A glutamate anchors this site: a strand residue of the target that the starting binder grips with several residues at once, most of them in its third loop. Around it lie an arginine, a lysine and a greasy patch. The target is a thioesterase domain-containing protein from *Ferriphaselus amnicola*, and the binder is a nanobody. All structures and binding outcomes here were calculated; none was measured at the bench.

Target sequence: MKFQGEIEYTITEHSSEHVLAEMPVRAGILNLDGVVNHGAILWFADACATLLAHGEDESTTAVEGFLTGISINADIVGNQRDGVLRALSKFIKNGSELNTVHTIITGTDEMLIADITTRYIVSK

Starting binder, the first incumbent: QVQLQESGGGLVQAGGSLRLSCAASGNTFRIIIMGWYRQAPGKEREFVAAIENDGSAVYADSVKGRFTISRDNAKNTVYLQMNSLKPEDTAVYYCASFSLSYWGQGTQVTVSS

Computed backbone of the complex, before any changes:
Amino acid sequence: MKFQGEIEYTITEHSSEHVLAEMPVRAGILNLDGVVNHGAILWFADACATLLAHGEDESTTAVEGFLTGISINADIVGNQRDGVLRALSKFIKNGSELNTVHTIITGTDEMLIADITTRYIVSK
Amino acid sequence: QVQLQESGGGLVQAGGSLRLSCAASGNTFRIIIMGWYRQAPGKEREFVAAIENDGSAVYADSVKGRFTISRDNAKNTVYLQMNSLKPEDTAVYYCASFSLSYWGQGTQVTVSS
């Protein structure tokens, strides 16, 4: 049995201090139960958090190494079958060598989907 | 169901200040994040600011340092203090829940030069 999926999301706001994004719930990210695959939720959160940790514009950032994700801690407490998931990523800690980002993901009618903390270090 | 109602818009001279309010009513216990958006004539609606239950806030770069979002959870009300207003801030201002499931009707802010 072969499983395939496609994750599509849009960054709607990107600043030095936050990222806003949305991910439409499409068939390509649903699991066998017809709700969003938890891996897609984690991927969406990490993509938003990674974008924030790299900065607004890679051509103007001082980050010369690769950001290495060292942990993802997630409480996935909701799900849905359609509609749109929206994410807000913000720094908990924005240091020169360690970044900690908090991402909240909501669904339709303000349903809390996930509360996720990711940590990154700059690798050489 | 949630109902959102903005107030506090009006006409103000450049450099002036206004305070917008957004009162939420109905089944509001699930609303964790509230935001402000604005739409000028002929332009797309744009994000202005958002605030979480714990008072932490984020701002569009165009308003940072001039606008302050705050909330009173006991009154289910969110505020937008707008200082140092510019003609470019002229728009209809909408409050909205973060999922965009609920919107107010909008309040007009006009900044004259």

Residues are numbered sequentially along each chain, not by an antibody scheme. The glutamate is target Glu110. In the starting model, binder residues Ser97, Phe98, Ser99 and Tyr102 of CDR3 and Arg30 of CDR1 all contacted it. Elsewhere, binder Glu52 and Ser56 of CDR2 reached target Lys90.

### p.Phe98Val

The binder with p.Phe98Val should bind the target far less avidly than the incumbent, which stayed in place. Phe98, in CDR3, had packed on target Leu20, Arg86, Ala87, Leu88 and Thr106, while its backbone hydrogen-bonded Arg86 and Glu110. Val98 had no confidently predicted placement. Valine is smaller and lacks the aromatic ring, so it probably could not fill the same patch.

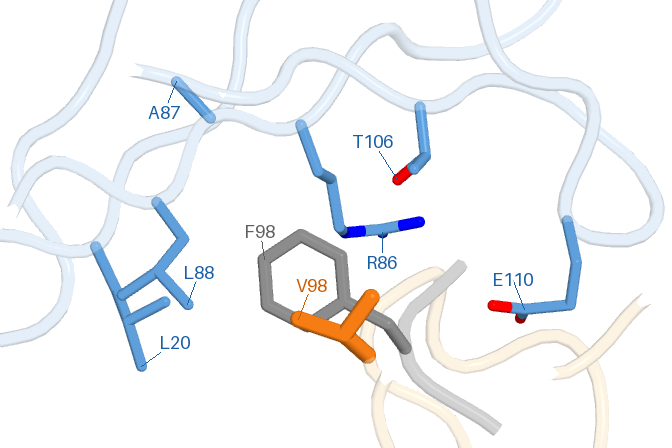
Close-up of p.Phe98Val, with the old side chain gray, the new one orange, and target Leu20, Arg86, Ala87, Leu88, Thr106 and Glu110 blue. These views use one predicted model apiece and draw its polar contacts as dashes; a bond that most other predictions lack is treated as absent in the text.

### p.Ser97Asp

Binding to the target after p.Ser97Asp: predicted to be greatly reduced, tentatively. The incumbent was kept. Ser97, in CDR3, had hydrogen-bonded target Glu110 and packed against it. Asp97 instead put a second negative charge near that glutamate, and repulsion is the likely problem. Binder Arg30 also lost its salt bridge with target Asp109, and new contacts from Ile32 and Ile33 to Glu110 did not make up for it.

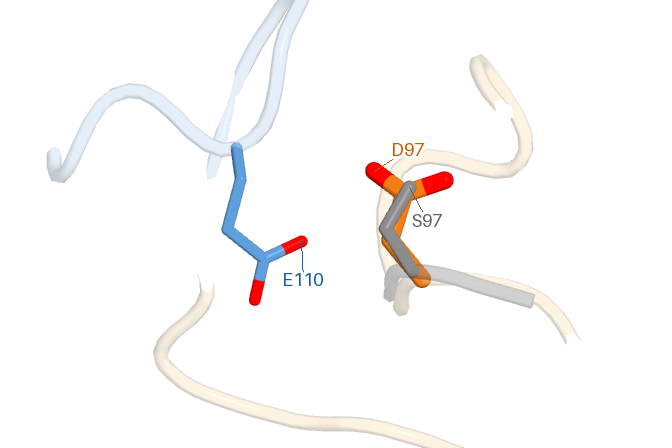
Close-up of p.Ser97Asp beside target Glu110.

### p.Glu52Ile

The way I see it, p.Glu52Ile is a gain for predicted binding, and this variant became the incumbent. Glu52, in CDR2, had formed a salt bridge with target Lys90. Ile52 packed on Lys90 and Ile104 instead. The gain came despite lost contacts from binder Arg30 to Asp109 and Glu110, and from Ser56 to Lys90. Nonpolar contact, it seems, served better here than a charge pair.

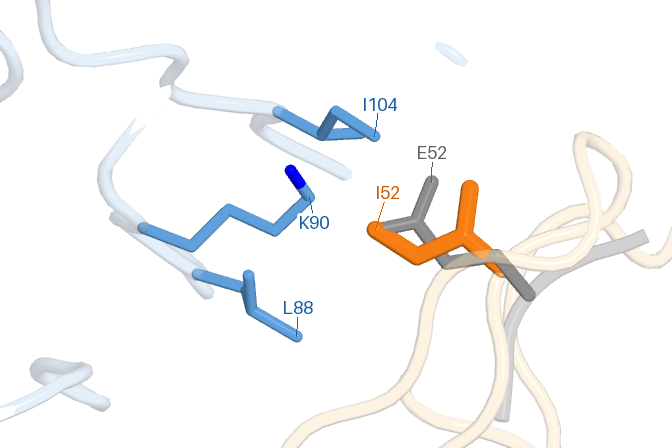
Close-up of p.Glu52Ile, with target Leu88, Lys90 and Ile104.

### p.Ile32Val

The binder with p.Ile32Val should bind the target about as avidly as the incumbent, which was retained. Ile32, in CDR1, had no steady target contact in the incumbent; Val32 packed on target Ile104. Both side chains are nonpolar and similar in size, which may be why so little changed.

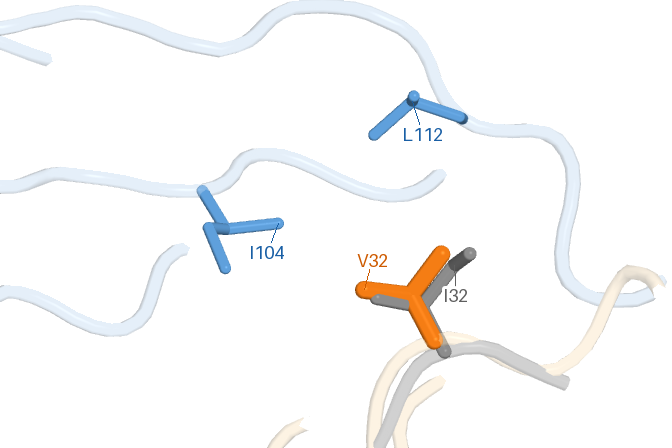
Close-up of p.Ile32Val, with target Ile104 and Leu112.

### p.Ser97Arg

Binding to the target after p.Ser97Arg: predicted to be greatly reduced, tentatively. The incumbent stood. Ser97 had hydrogen-bonded and packed on target Glu110, whereas Arg97 had no reliable modelled position. An opposite charge might have been expected to suit the glutamate, so arginine's much larger size is the likelier obstacle.

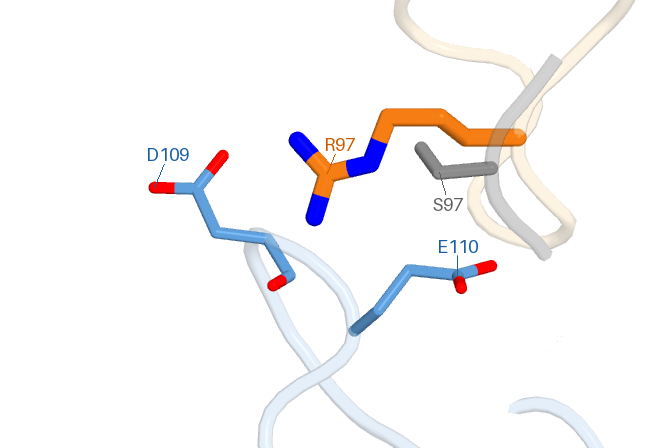
Close-up of p.Ser97Arg, with target Asp109 and Glu110.

### p.Ser56Asp

The way I see it, p.Ser56Asp is close to a non-event for predicted binding, and the incumbent stayed. Ser56, in CDR2, had only brushed target Lys90. Asp56 packed on that lysine and formed a salt bridge with it, as opposite charges can, and binder Arg30 regained its salt bridge with Asp109. Binder Phe47 lost its packing on His18. The contacts alone do not show why the added charge pairs brought no clear benefit.

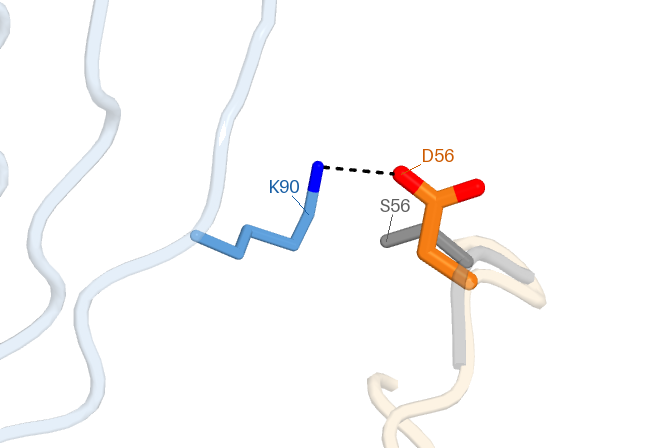
Close-up of p.Ser56Asp beside target Lys90.

### p.Ser97Glu + p.Ser101Ile

The binder with p.Ser97Glu + p.Ser101Ile should bind the target far less avidly than the incumbent, which was kept. Both residues sit in CDR3. Ser97 had bonded target Glu110, and Ser101 had hydrogen-bonded the backbone of Asp109. Neither replacement had a dependable predicted placement. Glu97 would bring negative charge towards Glu110, a plausible part of the loss, but the two changes were not separated.

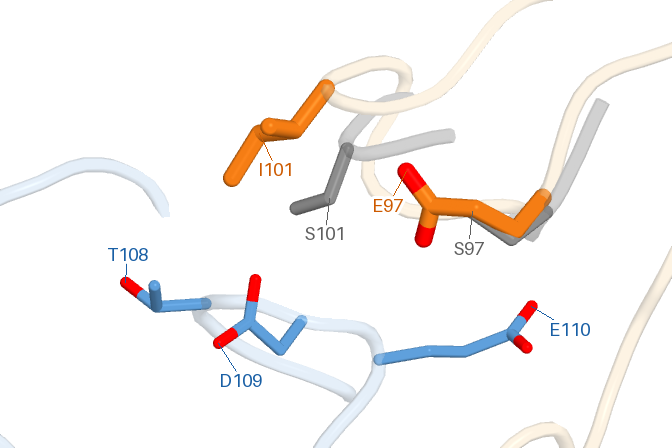
Close-up of p.Ser97Glu + p.Ser101Ile, with target Thr108, Asp109 and Glu110.

### p.Val58Ala

Binding to the target after p.Val58Ala: predicted to be reduced, tentatively. The incumbent remained. Val58, in CDR2, had packed on target His18 and Lys90. Ala58 kept the histidine but lost the lysine. The shorter side chain offers less nonpolar surface, which probably accounts for the loss.

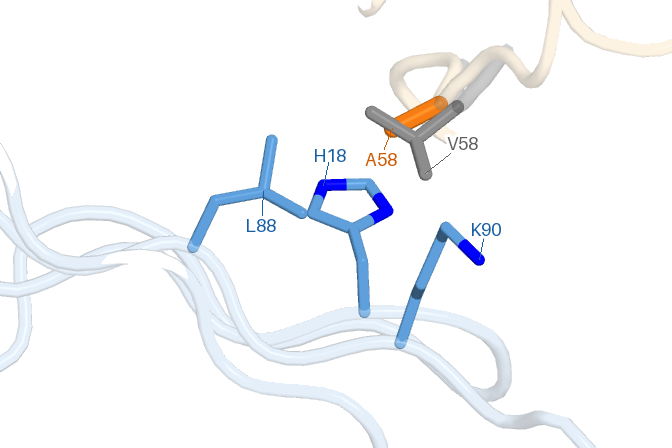
Close-up of p.Val58Ala, with target His18, Leu88 and Lys90.

### p.Phe98Tyr + p.Ser99Asn

The way I see it, p.Phe98Tyr + p.Ser99Asn is a loss for predicted binding, and the incumbent held. In CDR3, Tyr98 kept most of the aromatic packing and added a hydrogen bond to the backbone of target Ala87, but gave up Thr106. Asn99 gained hydrogen bonds to Thr106 and the backbone of Gly107, yet lost the side-chain bond Ser99 had made to Glu110. Polar atoms added beside a mostly nonpolar patch may have carried a cost; which change mattered more is unknown.

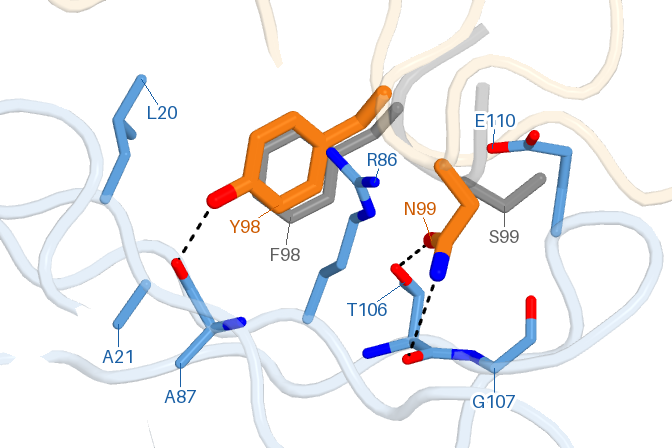
Close-up of p.Phe98Tyr + p.Ser99Asn, with target Leu20, Ala21, Arg86, Ala87, Thr106, Gly107 and Glu110.

### p.Ser99Asp + p.Ser101Tyr

The binder with p.Ser99Asp + p.Ser101Tyr should bind the target far less avidly than the incumbent, which stayed. In CDR3, Ser99 had bonded target Glu110 through both backbone and side chain, and Ser101 had bonded the backbone of Asp109. Neither new residue had a confident position. Negative charge at 99 and bulk at 101 are both plausible causes, but the pair cannot tell them apart.

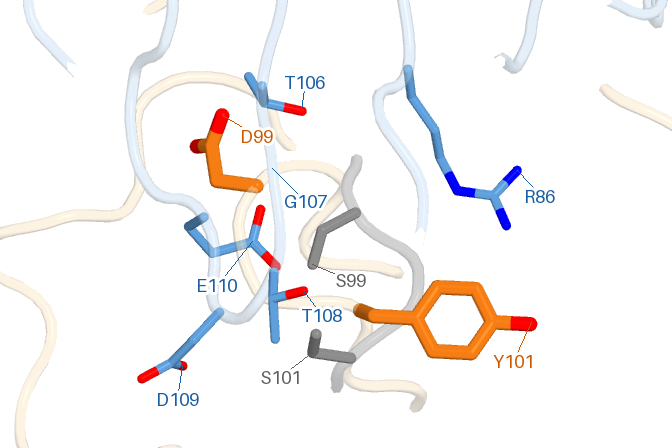
Close-up of p.Ser99Asp + p.Ser101Tyr, laid onto the earlier design's pose, with target Arg86, Thr106, Gly107, Thr108, Asp109 and Glu110.

### p.Leu100Gly

Binding to the target after p.Leu100Gly: predicted to be improved, tentatively. This variant became the incumbent. Leu100, in CDR3, had packed on target Arg86. Gly100 gave that up, and its backbone hydrogen-bonded Glu110. Neighboring Ser99 exchanged its side-chain contact with Glu110 for hydrogen bonds to Thr106 and the backbone of Gly107. Removing the bulky side chain may have let the loop settle into these bonds.

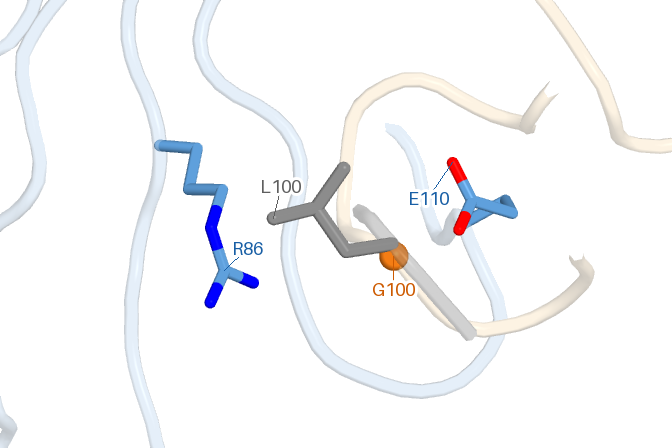
Close-up of p.Leu100Gly, with target Arg86 and Glu110.

### p.Ser97Lys + p.Phe98Glu

The way I see it, p.Ser97Lys + p.Phe98Glu is a large loss for predicted binding, and the incumbent was retained. These CDR3 changes replaced the serine that bonded target Glu110 and the phenylalanine that packed on Leu20, Arg86, Ala87 and Leu88. Neither newcomer was placed with confidence. A charged glutamate is a poor substitute for an aromatic ring on a nonpolar patch, though the lysine may share the blame.

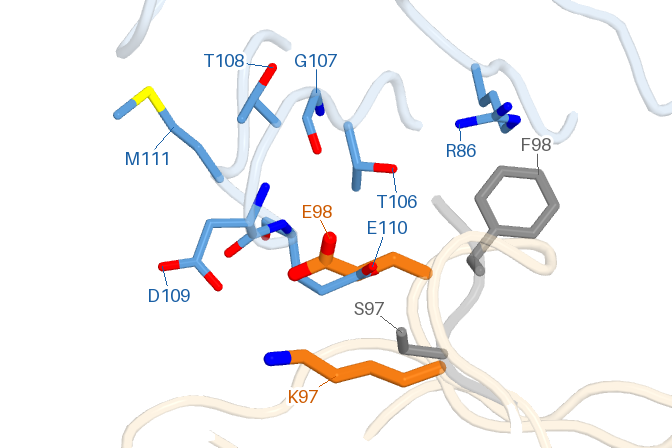
Close-up of p.Ser97Lys + p.Phe98Glu, laid onto the earlier design's pose, with target Arg86, Thr106, Gly107, Thr108, Asp109, Glu110 and Met111.

### p.Ile52Glu + p.Gly100Glu

The binder with p.Ile52Glu + p.Gly100Glu should bind the target far less avidly than the incumbent, which stayed. In CDR2, Glu52 formed a salt bridge with target Lys90; in CDR3, Glu100 formed one with Arg86. Even so, Gly100's backbone bond to Glu110 vanished, as did side-chain bonds from binder Ser97 to Glu110 and Ser99 to Thr106. The new charge pairs apparently did not repay those losses, though the two changes cannot be weighed separately.

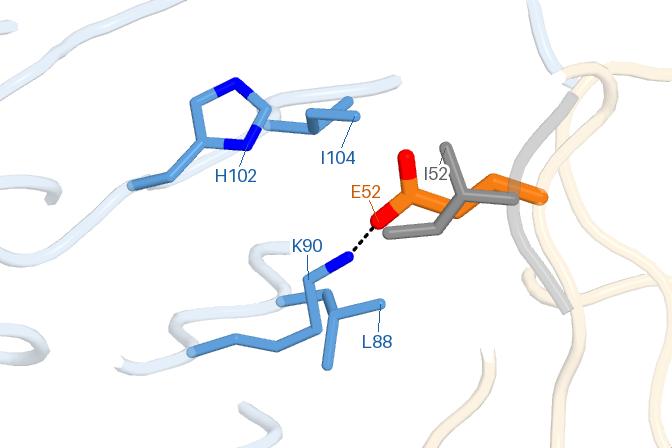
Close-up of p.Ile52Glu from this pair, with target Leu88, Lys90, His102 and Ile104.

### p.Phe98Asn + p.Tyr102Phe

Binding to the target after p.Phe98Asn + p.Tyr102Phe: predicted to be greatly reduced, tentatively. The incumbent was kept. Both positions are in CDR3. Phe98 had filled the nonpolar patch, and Tyr102 had hydrogen-bonded target Asp109 and packed on Glu110. Neither replacement had a trustworthy placement. Asparagine is small and polar, while phenylalanine lacks tyrosine's hydroxyl; either could have contributed.

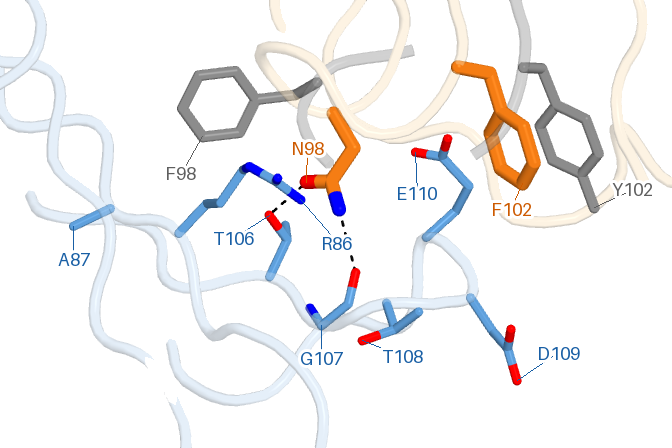
Close-up of p.Phe98Asn + p.Tyr102Phe, with target Arg86, Ala87, Thr106, Gly107, Thr108, Asp109 and Glu110.

### p.Phe29Ser + p.Ile32Val

The way I see it, p.Phe29Ser + p.Ile32Val is a gain for predicted binding, and this variant became the incumbent. Both residues lie in CDR1. Position 29 had no steady target contact before or after. Ile32 had just grazed target Ile104 and Leu112, whereas Val32 packed on both. The same valine change alone had made little difference in an earlier incumbent, so the contacts do not settle where the gain came from.

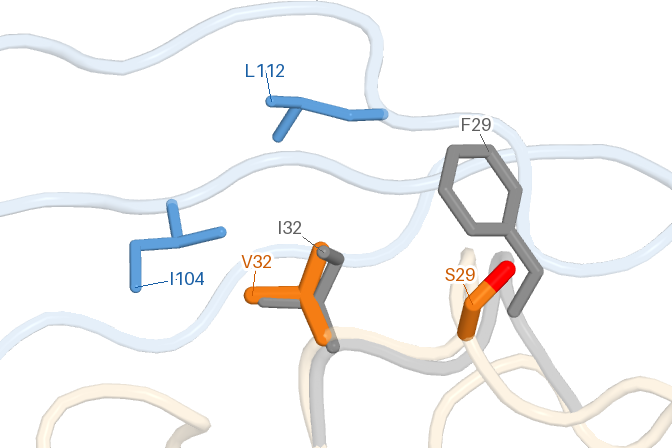
Close-up of p.Phe29Ser + p.Ile32Val, with target Ile104 and Leu112.

### p.Ser101Arg

The binder with p.Ser101Arg should bind the target far less avidly than the incumbent, which held. Ser101, in CDR3, had bonded the backbone of target Asp109 and made both side-chain and backbone bonds to Glu110. Arg101 formed a salt bridge with Asp109 but lost Glu110, and binder Ser99 lost its bonds to Thr106 and Gly107. Arginine's size probably disturbed this close-packed loop.

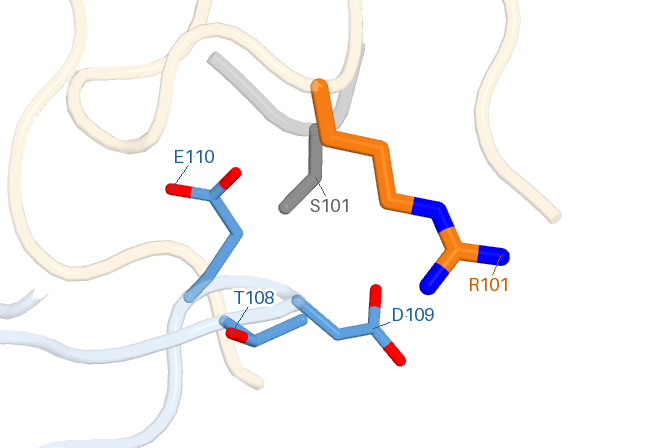
Close-up of p.Ser101Arg, with target Thr108, Asp109 and Glu110.

### p.Ile33Gln

Binding to the target after p.Ile33Gln: predicted to be greatly reduced, tentatively. The incumbent stood. Ile33, in CDR1, had packed on target Leu88 and Ile104; Gln33 kept only Ile104. Binder Val32 lost both its target contacts, and Val58 lost Leu88. A polar side chain is likely a poor match for this nonpolar surface.

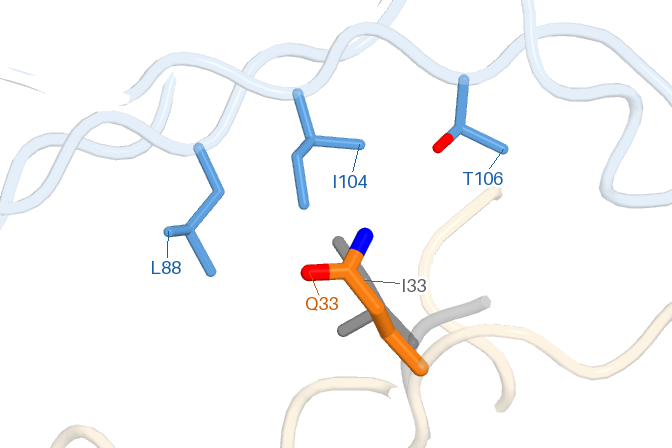
Close-up of p.Ile33Gln, with target Leu88, Ile104 and Thr106.

### p.Ile52Leu + p.Gly100Gln

The way I see it, p.Ile52Leu + p.Gly100Gln is a loss for predicted binding, and the incumbent stayed. In CDR2, Leu52 still packed on target Lys90 and Ile104 but lost Leu88. In CDR3, Gln100 kept the backbone bond to Glu110 and added packing on Arg86. Binder Val32 lost its contacts with Ile104 and Leu112. Restored bulk at 100 may have hurt, but the pair leaves that open.

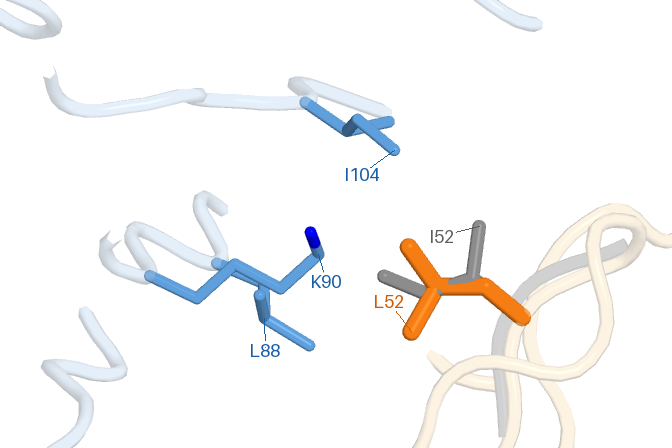
Close-up of p.Ile52Leu from this pair, with target Leu88, Lys90 and Ile104.

### p.Ser101Ala

The binder with p.Ser101Ala should bind the target about as avidly as the incumbent, which was retained. Ala101 lost the serine's side-chain hydrogen bonds to Glu110 and the backbone of Asp109, but kept its packing on both residues and its backbone bond to Glu110. Those retained contacts, in a similarly small residue, may explain the near-tie.

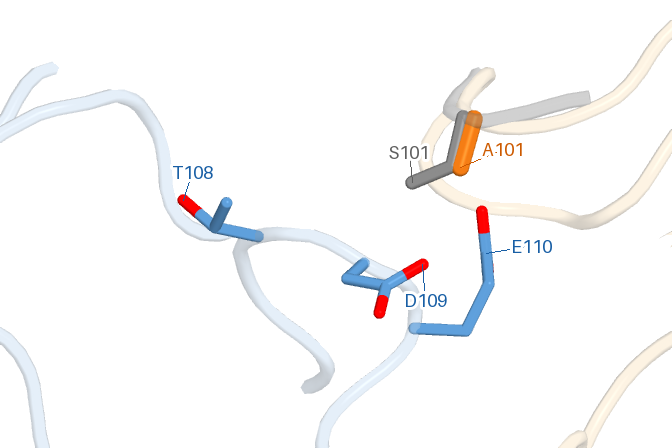
Close-up of p.Ser101Ala, with target Thr108, Asp109 and Glu110.

### The final incumbent

The best design carried p.Phe29Ser, p.Ile32Val, p.Glu52Ile and p.Leu100Gly, and was predicted to bind far more avidly than the starting binder.

Final binder: QVQLQESGGGLVQAGGSLRLSCAASGNTSRIVIMGWYRQAPGKEREFVAAIINDGSAVYADSVKGRFTISRDNAKNTVYLQMNSLKPEDTAVYYCASFSGSYWGQGTQVTVSS

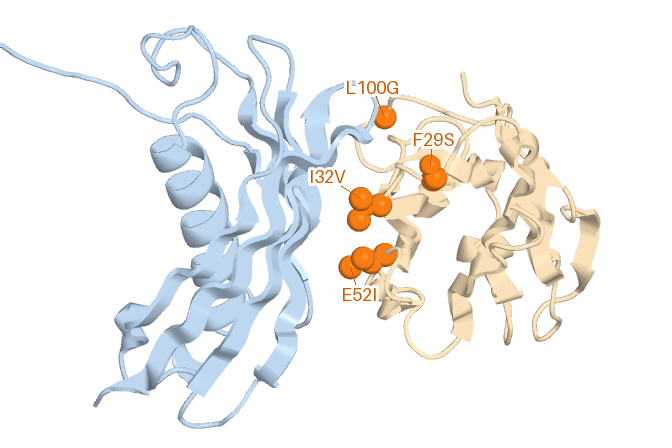
The whole final complex, with the target pale blue, the binder pale orange, and the side chains that differ from the start as orange spheres.

### What this target wants from a binder

The predictions favored a phenylalanine at binder position 98, set against target Leu20, Arg86, Ala87 and Leu88. Every replacement there lost ground, although only valine was tried alone.

Facing Glu110, they favored a small, neutral serine at 97: aspartate and arginine each failed alone. At 101, small size seemed to matter more than the hydroxyl, since alanine held level while arginine did badly. Glycine at 100 was preferred to leucine; larger polar residues there were tested only in losing pairs. Serine at 99 and tyrosine at 102 look worth keeping, but their replacements were never tested alone.

Around target Leu88, Lys90 and Ile104, the predictions favored nonpolar side chains: isoleucine at 33 and 52, and valine at 58. Valine at 32 fits too, though its own share of the gain is unproven.

The things to avoid are negative charge near Glu110, bulk at 97 or 101, and polar groups on the nonpolar patch. A new salt bridge was no guarantee of a better prediction: those to Lys90, Arg86 and Asp109 all appeared in variants that failed to advance.